# Substitutions in an antibody Fv against cysteine dioxygenase

The target was cysteine dioxygenase from Rhabditida.

Target sequence: MDTLIRKLREIFEDDEIDIDEVRLLLESYSSCKADWKKYAHFDPHKYTRNLVDRGNGKYNLMILCWAPGLGSNIHDHTNSHCFVKVLDGTLRESRFAWPETEDTVPMKQISQTDALTNDVTYMSDELGLHRMENPSHVENAVSLHLYIPPYQDCQIFDQRTGVKQTCTVTFYTKYGRKVDYRGSKEGKLKHVDTSGPSICGSSHHSASG

Starting Fv, numbered sequentially along each chain: VH: EVKLLESGPGLVAPSESLSITCTISGFSLTRYGVSWIRQPPGKGLEWLGVIGKDGDTYFNSLFKSRLSITRDNSKSQVFLEMDSLQTDDTAMYYCAKVNLLGALSYWGQGTSVTVSS VL: EIVMTQSPKFMSTSIGDRVNITCKATQNIGEYLTWYQQKPGQSPQALIFLAKIQSTGVPARFTGSGSGTDFTLTINNVKSEDLADYFCLQHSSGPSTFGSGTKLEIK

Computed backbone of the complex, before any changes:
Amino acid sequence: MDTLIRKLREIFEDDEIDIDEVRLLLESYSSCKADWKKYAHFDPHKYTRNLVDRGNGKYNLMILCWAPGLGSNIHDHTNSHCFVKVLDGTLRESRFAWPETEDTVPMKQISQTDALTNDVTYMSDELGLHRMENPSHVENAVSLHLYIPPYQDCQIFDQRTGVKQTCTVTFYTKYGRKVDYRGSKEGKLKHVDTSGPSICGSSHHSASG
Amino acid sequence: EVKLLESGPGLVAPSESLSITCTISGFSLTRYGVSWIRQPPGKGLEWLGVIGKDGDTYFNSLFKSRLSITRDNSKSQVFLEMDSLQTDDTAMYYCAKVNLLGALSYWGQGTSVTVSS
Amino acid sequence: EIVMTQSPKFMSTSIGDRVNITCKATQNIGEYLTWYQQKPGQSPQALIFLAKIQSTGVPARFTGSGSGTDFTLTINNVKSEDLADYFCLQHSSGPSTFGSGTKLEIK
């Protein structure tokens, strides 16, 4: 993990980002639980987002933990590159086309692929929208996510209607430590890595598809 | 955008020396190495050597006695020197970016060198 | 030094065919093998990194497989634009070494 972060930071020192180099770096990393277990924090009711590195503001590197059957909403990536590497278990990626009309029509699924441990996937808004889910009823899944550049807001989509809603992404942990919301209903959202009461994340409905 | 461009003399007399400049843009020589490769007419690729991000060099043993690779980081340039050229050193000469995994990810267009009396 | 044995040296094929090109290493190189395509009059371009990872913009009909010592580049549904020389490169240990090349001709 530390070597991966160091090499990522080297790639982002240059004026232009070499996306092939980023992909290859992720592909060359062999998952080792000892490397990432300190970031892996599960919630039984929703997938979790666990920040690993911010790369001087040029990217967000994070680990997502997926208890059995959990999944995300269909979402965009806010003009960011999205790499996903499976660190443990299996993740199912369902891809969708952007809604073509203002009318409320069901979203068209264009593909579904299962990513196995050590597989790397790539998504951008040019390629469309996606949902990620843990298809197992018994096993956890863990994935490494890299977003270039970072974003705080994304659009989530209702599969039945294509209606979009803005969602603020939040973190369950940062650098291996849980974010503390105690002290008020708004949480103690000091200037350090605050999260809004956003719904950007898993729900029981996302996990069932 | 990653770019590499070779510039060389074109024609060299036998027993003379070759000097080729590789001018790079879109990456830093302090983070990535540059390799030199040649291709004789109608033949395969021959790896000549590399200068690493730390300035260390490594050469193909067949050419080691007559090769030198140097760089000027401030000018984004890498230099290939080869001594005692013979007619079988006639080839297209390339420089290429060495990625973090050691692969040659981006190549220059090459410069043709003919060794002829 | 690691010797890369590439075969065949020549292949003549028809549009729509499936082609396999192999590289064999004298030592275990893990997955540190890159496939290059060189079209006539051009410099080499990376096709497949890490034995199996397509470079950006490479058609899906180009696939790579293998690890350790035995590697295969597969071209499915060959097209006329696939007329080229193909090379493997091991970059596991120095000196890096190329396969001897495969010339692919289209009938």
């Amino acid at each position: 993990m530390d070597t991966l972060i160091r090499k990522l930071r080297e790639i982002f020192e240059d004026d232009e980002i070499d996306i092939d180099e980023v992909r290859l770096l992720l592909e060359s990393y062999s998952s080792c639980k000892a490397d990432w277990k300190k970031y892996a924090h599960f919630d039984p009711h929703k997938y979790t987002r666990n920040l690993v590195d911010r790369g001087n503001g040029k990217y967000n590197l994070m680990i997502l933990c997926w208890a059995p059957g959990l999944g995300s909403n269909i979402h965009d990536h806010t003009n960011s590159h999205c790499f996903v590497k499976v660190l443990d278990g299996t993740l199912r990626e369902s891809r969708f086309a952007w809604p073509e009309t203002e009318d409320t029509v069901p979203m068209k699924q264009i593909s579904q692929t299962d990513a196995l441990t050590n597989d790397v996937t790539y998504m951008s808004d040019e390629l469309g929208l996606h949902r990620m889910e843990n298809p197992s009823h018994v096993e956890n899944a863990v994935s490494l996510h890299l977003y270039i550049p970072p974003y705080q807001d994304c659009q989530i989509f209702d599969q039945r209607t294509g209606v979009k809603q803005t969602c603020t992404v939040t973190f369950y942990t940062k650098y291996g430590r849980k974010v503390d919301y105690r002290g008020s209903k708004e949480g103690k959202l000091k200037h350090v890595d605050t999260s809004g009461p956003s719904i950007c994340g898993s729900s029981h409905h996302s996990a069932s598809g | 955008e990653v770019k590499l461009l070779e510039s060389g003399p074109g024609l060299v007399a036998p027993s003379e020396s070759l000097s080729i400049t590789c001018t790079i843009s879109g990456f830093s020589l302090t983070r990535y190495g540059v390799s030199w490769i040649r291709q004789p007419p109608g033949k395969g690729l021959e790896w000549l050597g590399v200068i690493g991000k730390d300035g260390d060099t490594y050469f193909n043993s067949l050419f080691k006695s007559r090769l030198s690779i140097t760089r000027d980081n401030s000018k984004s340039q890498v230099f290939l020197e080869m001594d005692s050229l013979q007619t079988d050193d006639t080839a297209m000469y390339y420089c290429a970016k060495v990625n973090l995994l050691g692969a040659l990810s981006y190549w220059g267009q090459g410069t043709s060198v003919t060794v002829s009396s | 030094e690691i010797v890369m044995t590439q075969s065949p040296k020549f292949m003549s094929t028809s549009i729509g065919d499936r082609v396999n090109i192999t590289c064999k290493a004298t030592q275990n190189i893990g997955e540190y093998l890159t496939w290059y395509q060189q079209k006539p009059g051009q410099s080499p371009q990376a096709l497949i990194f890490l034995a199996k990872i397509q470079s950006t913009g490479v058609p899906a009909r180009f696939t790579g497989s293998g690890s350790g010592t035995d590697f295969t580049l597969t071209i499915n549904n060959v097209k006329s634009e696939d007329l080229a020389d193909y090379f493997c490169l091991q970059h596991s240990s120095g000196p890096s070494t190329f396969g001897s090349g495969t010339k692919l001709e289209i009938k």

All structures and binding outcomes described here were predicted, and none was measured.

## Design 1: heavy L100Y

Compared with the starting Fv, heavy L100Y produced looser predicted binding. In CDR-H3, heavy Leu100 had rested against the target's helical residues Lys7, Ile11 and Glu21, with a backbone hydrogen bond to Glu21. The tyrosine variant could not be placed reliably, possibly because its ring was too bulky. The starting Fv remained the working design.

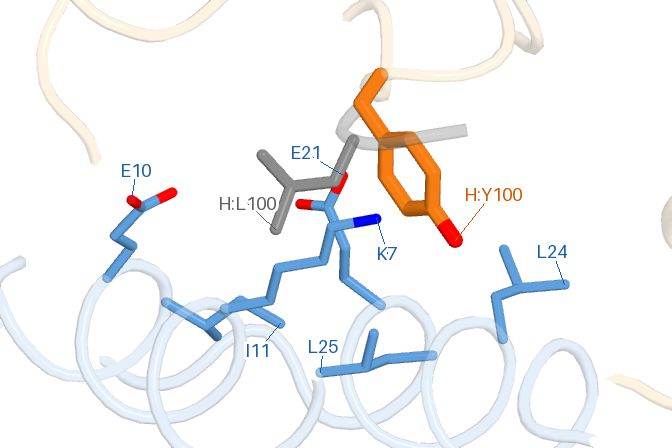
Heavy L100Y is shown with the old side chain gray, the new one orange, and target residues including Lys7, Ile11 and Glu21 blue. The close-ups each come from a single predicted structure, whose polar contacts are dashed; only those that persist from model to model count as bonds in the text.

## Design 2: heavy N99P

Next came heavy N99P, which was predicted to hurt binding. Heavy Asn99 had only grazed target Glu21 and Leu24, yet with proline no dependable complex emerged. Proline restricts the backbone and lacks an amide hydrogen, so it may have distorted CDR-H3. Asparagine was retained.

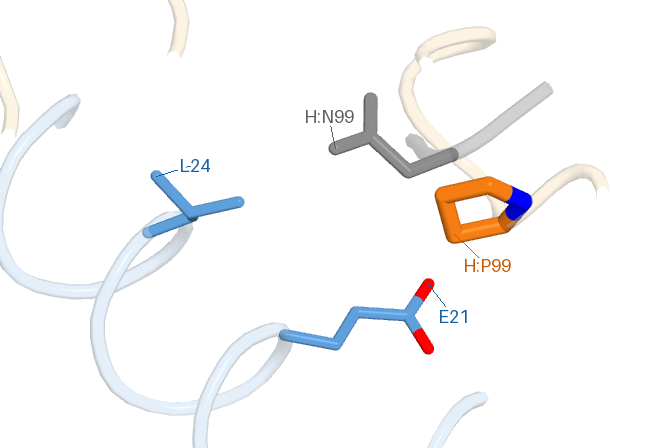
Heavy N99P is shown beside target Glu21 and Leu24.

## Design 3: heavy L100V

Heavy L100V was expected to strengthen the complex. Valine preserved leucine's packing against target Ile11 and Glu21 and its backbone hydrogen bond to Glu21, while packing against target Lys7 gave way to a backbone hydrogen bond. The shorter, branched side chain probably fitted these helices more comfortably.

Elsewhere, light Leu50 lost contact with target Leu24. At target Asp20, light Ser55 lost its hydrogen bond and light Thr56 exchanged a backbone hydrogen bond for packing. This variant became the working design.

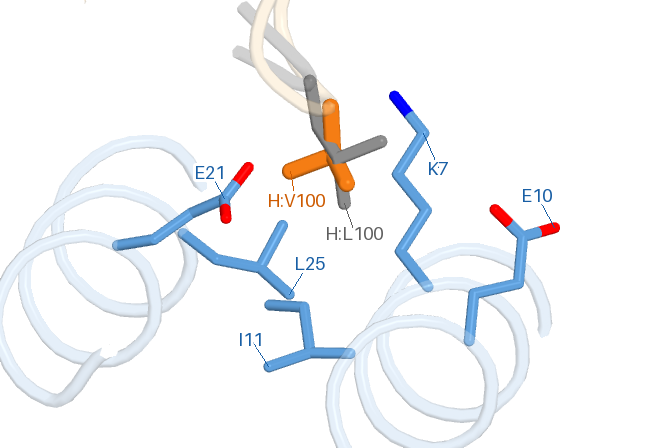
Heavy L100V is shown with target Lys7, Glu10, Ile11, Glu21 and Leu25.

## Design 4: heavy K53Y

The substitution was heavy K53Y, and the modelled hold on the target became far looser. Heavy Lys53, in CDR-H2, had formed a salt bridge with target Glu10. Tyrosine could not supply that positive charge, a plausible cause, although the variant's own contacts were too uncertain to interpret. Lysine stayed.

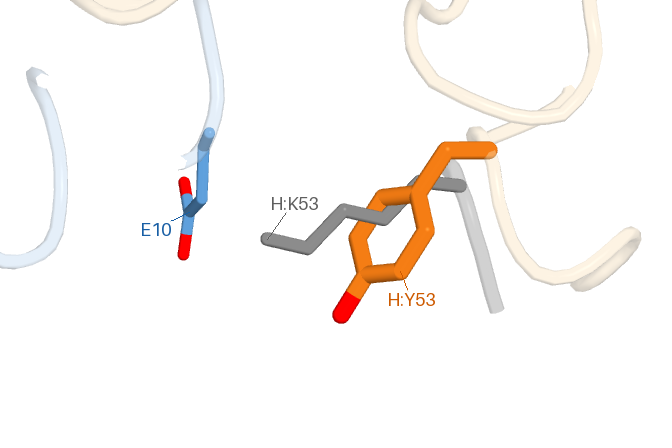
Heavy K53Y is shown beside target Glu10.

## Design 5: heavy N99F

Against the working design, heavy N99F came out far worse in the prediction. A large hydrophobic ring replaced the small amide that had brushed target Glu21 and Leu24, and no trustworthy binding arrangement was found. The loss of such marginal contacts did not explain so large an effect. The substitution was discarded.

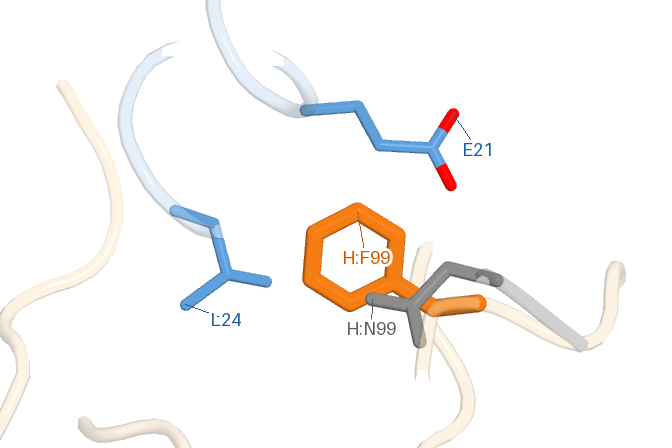
Heavy N99F, laid onto the earlier design's pose, is shown with target Glu21 and Leu24.

## Design 6: heavy N99S

Heavy N99S, compared with the working design, gave far looser predicted binding. Serine is small and polar, yet it too left the Fv without a reliable placement. Crowding near target Glu21 and Leu24 therefore could not be the whole explanation at this position. Asparagine, which was kept, perhaps supported the shape of the loop.

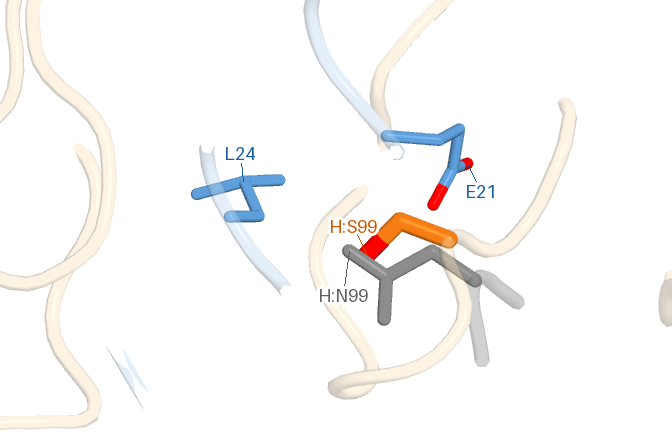
Heavy N99S is shown beside target Glu21 and Leu24.

## Design 7: heavy N99Y

This design carried heavy N99Y, which was predicted to hurt binding severely. Despite its hydroxyl group, tyrosine could not stand in for the amide beside target Glu21 and Leu24, and the complex was again uncertain. Hydrogen-bonding ability alone was apparently insufficient, and the working design kept asparagine.

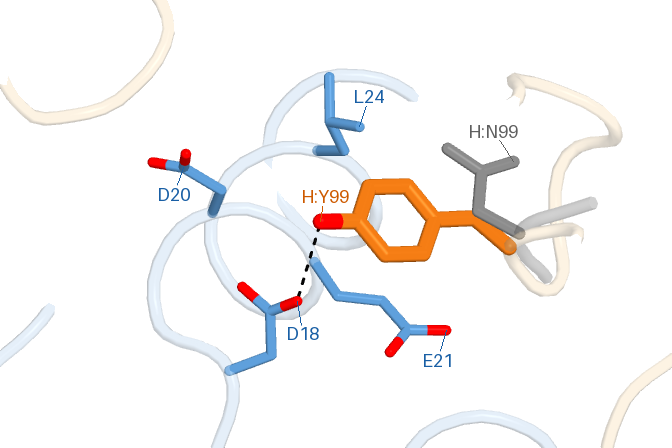
Heavy N99Y is shown with target Asp18, Asp20, Glu21 and Leu24.

## Design 8: heavy Y32R and light E31K

Together, heavy Y32R and light E31K were expected to strengthen the complex. In CDR-H1, heavy Tyr32 had packed against target Glu21 and hydrogen-bonded to it, whereas arginine formed a salt bridge. In CDR-L1, light Glu31 had made no lasting contact, whereas lysine hydrogen-bonded to the backbone of target Glu27 and Ser28 and lay against Ser28.

Heavy Lys97 lost its salt bridge to target Glu21, and light Thr56 its packing against target Asp20. Both substitutions made the Fv more positive, which probably suited this acidic surface, but neither could be credited separately. Both entered the working design.

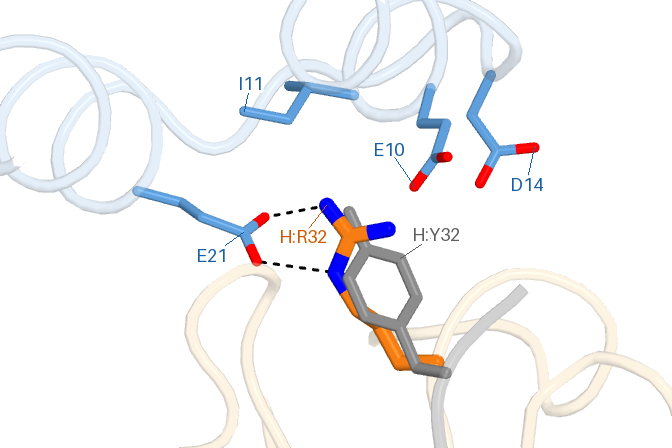
Heavy Y32R is shown with target Glu10, Ile11, Asp14 and Glu21.

## Design 9: heavy K53R

With heavy K53R, the modelled hold was neither tighter nor looser. Arginine kept lysine's salt bridge to target Glu10, packed against that residue, and also paired with target Glu13. The additional contacts brought no clear gain, suggesting that a positive charge near Glu10 already met the need. Lysine was retained.

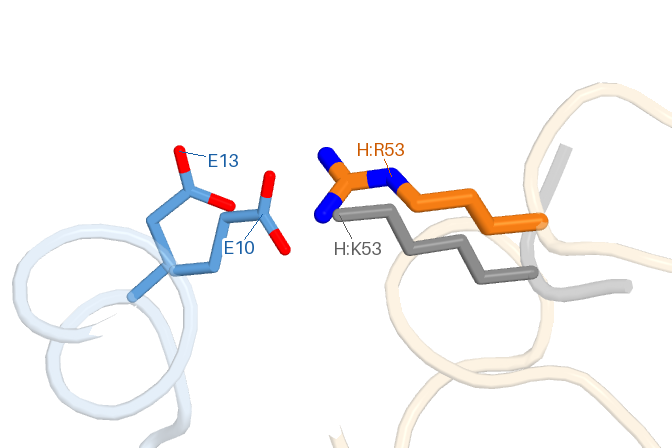
Heavy K53R is shown beside target Glu10 and Glu13.

## Design 10: heavy S28N and heavy V100F

Heavy S28N with heavy V100F was computed to bind worse than the working design. Heavy Ser28, in CDR-H1, had no persistent contact, and asparagine only skimmed target Asp14. Heavy Phe100 kept valine's contacts with target Glu21 but lay against Leu24 and Leu25 instead of Lys7 and Ile11.

The Fv shifted, gaining contacts with target Glu16, Asp18 and Asp20. It lost the salt bridge from heavy Lys53 to target Glu10, the packing of heavy Leu101 against target Ser28, and the hydrogen bond from light Lys31 to target Glu27. The ring may have caused the movement, but neither substitution was tested alone, and neither was kept.

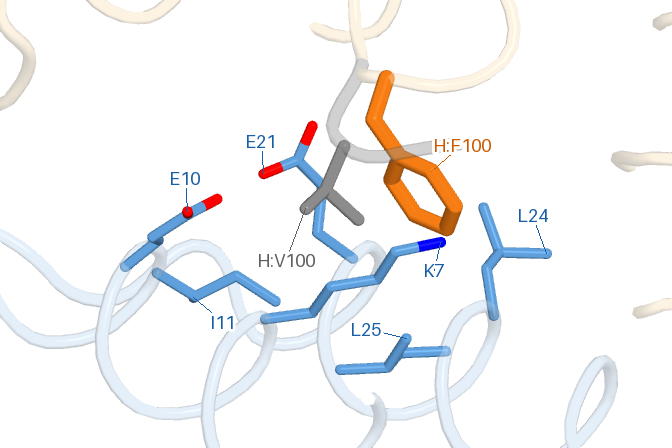
Heavy V100F is shown with target residues including Ile11, Glu21, Leu24 and Leu25.

## Design 11: heavy V100L and light K31M

Relative to the working design, heavy V100L with light K31M produced looser predicted binding. Leucine retained the contacts with target Ile11 and Glu21 but not Lys7. Methionine, lacking lysine's amino group, lost the hold on target Glu27 and Ser28.

New hydrogen bonds from light Ser55 and Thr56 to target Asp20, and packing of light Ile53 against target Arg23, did not compensate. Design 3 suggested that leucine contributed to the decline, but methionine's share was unresolved. Both were dropped.

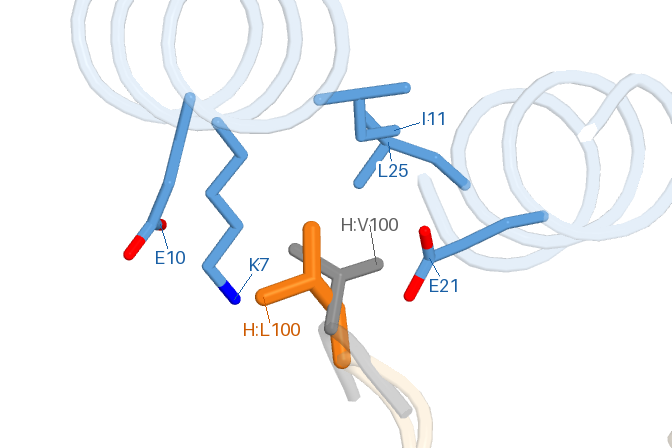
Heavy V100L is shown with target residues including Lys7, Ile11 and Glu21.

## Design 12: light L50A

The next substitution, light L50A, was predicted to hurt binding greatly. In CDR-L2, light Leu50 had covered target Leu24, Glu27 and Ser28, whereas alanine's methyl group made no consistent contact.

The Fv moved, picking up contacts with target Glu16, Asp18 and Asp20, while heavy Lys53, Val100 and Leu101 lost theirs with target Glu10, Ile11 and Ser28, respectively. Light Leu50 thus seemed to brace the whole Fv against the helix, and it was retained.

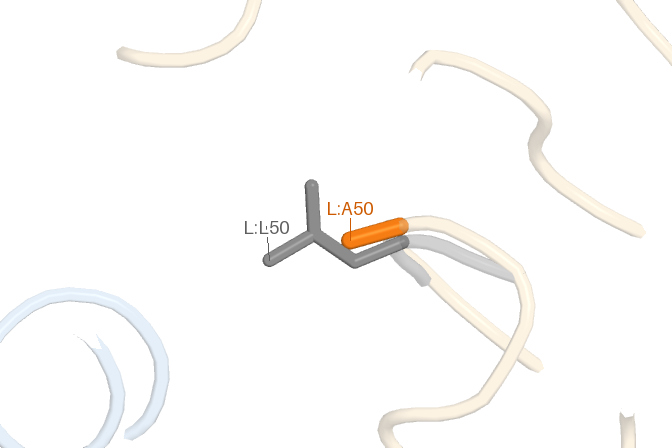
Light L50A is shown with the old binder laid onto the new pose and no target residue near enough to draw.

## Design 13: heavy V100W

Heavy V100W was expected to weaken the complex sharply. Tryptophan lay against target Glu21, Leu24 and Leu25, giving up valine's packing against Lys7 and Ile11 and its backbone hydrogen bond to Glu21.

The Fv shifted, and heavy Lys53, heavy Leu101 and light Lys31 suffered the same losses as in design 10. Gains, including a restored salt bridge from heavy Lys97 to target Glu21, were insufficient. Bulk here appeared enough to displace the interface, and valine stayed.

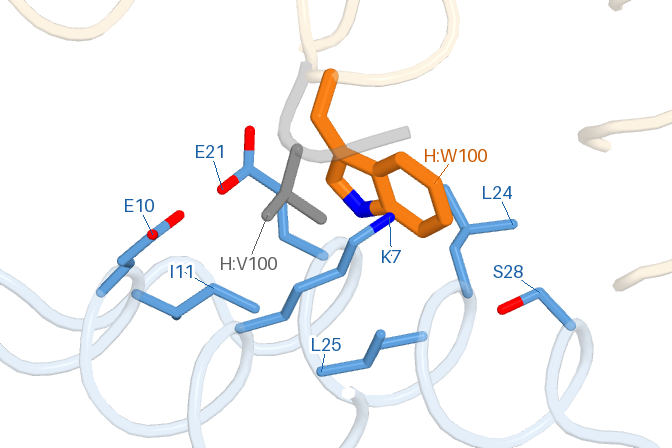
Heavy V100W is shown with target residues including Lys7, Ile11, Glu21, Leu24 and Leu25.

## Design 14: heavy R31H

The substitution was heavy R31H, and the modelled hold became tighter. In CDR-H1, heavy Arg31 had packed against target Glu13 and Asp14, formed salt bridges with them, and hydrogen-bonded to the Glu13 backbone. Histidine simply rested against Glu13 and hydrogen-bonded to Asp14.

Meanwhile, heavy Arg32 gained a salt bridge to target Asp14. The smaller, mostly neutral histidine may have let its neighbour reach that carboxylate. The substitution joined the working design.

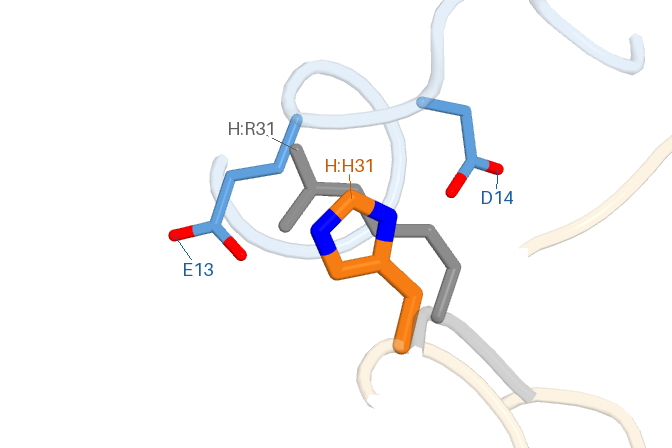
Heavy R31H is shown beside target Glu13 and Asp14.

## Design 15: heavy K53R and light S55G

Heavy K53R with light S55G was predicted to be about equivalent to the working design. Arginine again kept the salt bridge to target Glu10, adding packing there and a salt bridge to Glu13. At light position 55, in CDR-L2, neither serine nor glycine engaged the target steadily. Both substitutions were probably close to neutral, and neither was adopted.

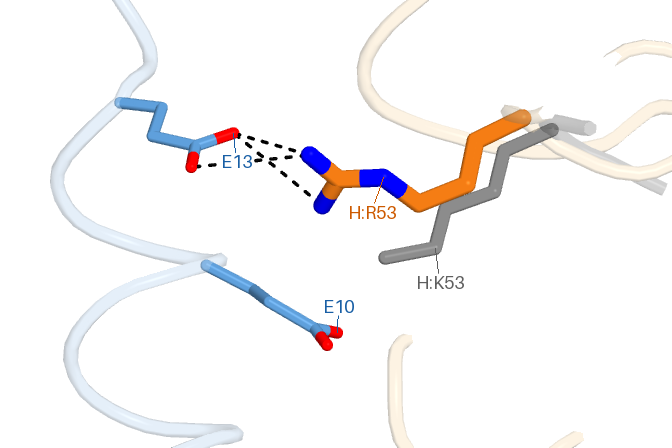
Heavy K53R is shown with target Glu10 and Glu13.

## Design 16: heavy N99K

Compared with the working design, heavy N99K produced far looser predicted binding. Heavy Asn99 had by now settled against target Glu21, but the lysine variant yielded no credible placement despite the nearby acidic residues. A specific need for asparagine, perhaps to shape the loop, seemed to outweigh any charge attraction. Asparagine was kept.

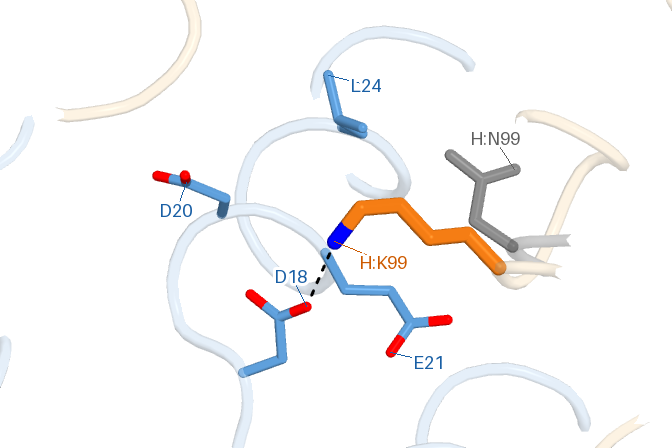
Heavy N99K is shown with target Asp18, Asp20, Glu21 and Leu24.

## The resulting Fv: heavy R31H, Y32R and L100V with light E31K

Design 14 was the best overall. It was predicted to bind far better than the starting Fv, and its interface was modelled with confidence.

Final sequence: VH: EVKLLESGPGLVAPSESLSITCTISGFSLTHRGVSWIRQPPGKGLEWLGVIGKDGDTYFNSLFKSRLSITRDNSKSQVFLEMDSLQTDDTAMYYCAKVNVLGALSYWGQGTSVTVSS VL: EIVMTQSPKFMSTSIGDRVNITCKATQNIGKYLTWYQQKPGQSPQALIFLAKIQSTGVPARFTGSGSGTDFTLTINNVKSEDLADYFCLQHSSGPSTFGSGTKLEIK

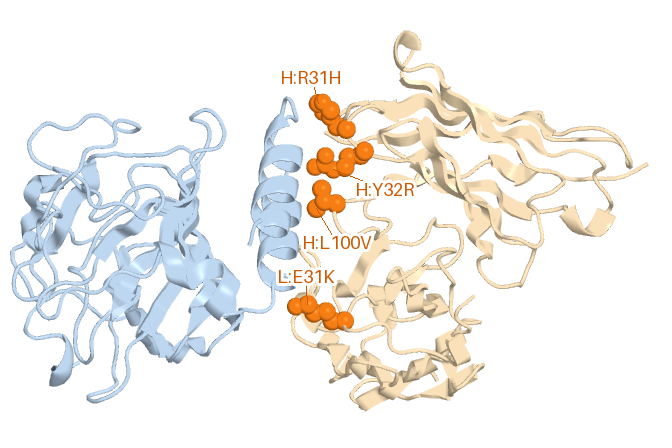
The final complex is shown with the target pale blue, the binder pale orange, and side chains differing from the start as orange spheres.

## What the predictions favored

The predictions favored a compact hydrophobic centre. Heavy Val100 lay against target Ile11 and Glu21, while heavy Leu101 and light Phe49, Leu50 and Ile53 gathered around target Leu24. Heavy position 99 called for asparagine, since every replacement tried fared worse.

Around that centre, they favored well-placed positive and polar side chains. Heavy Arg32 paired with target Asp14 and Glu21, and light Lys31, introduced with it, reached the backbone of target Glu27 and Ser28. Either lysine or arginine at heavy position 53 served target Glu10. Heavy His31, heavy Tyr106 and light Thr56 hydrogen-bonded to target Asp14, Asp18 and Asp20, respectively.

The predictions argued against aromatic bulk at heavy position 100, trimming light Leu50 to alanine, and replacing heavy Lys53 with tyrosine. They also argued against adding positive charge indiscriminately: even on this acidic surface, histidine was preferred to arginine at heavy position 31, and asparagine to lysine at heavy position 99.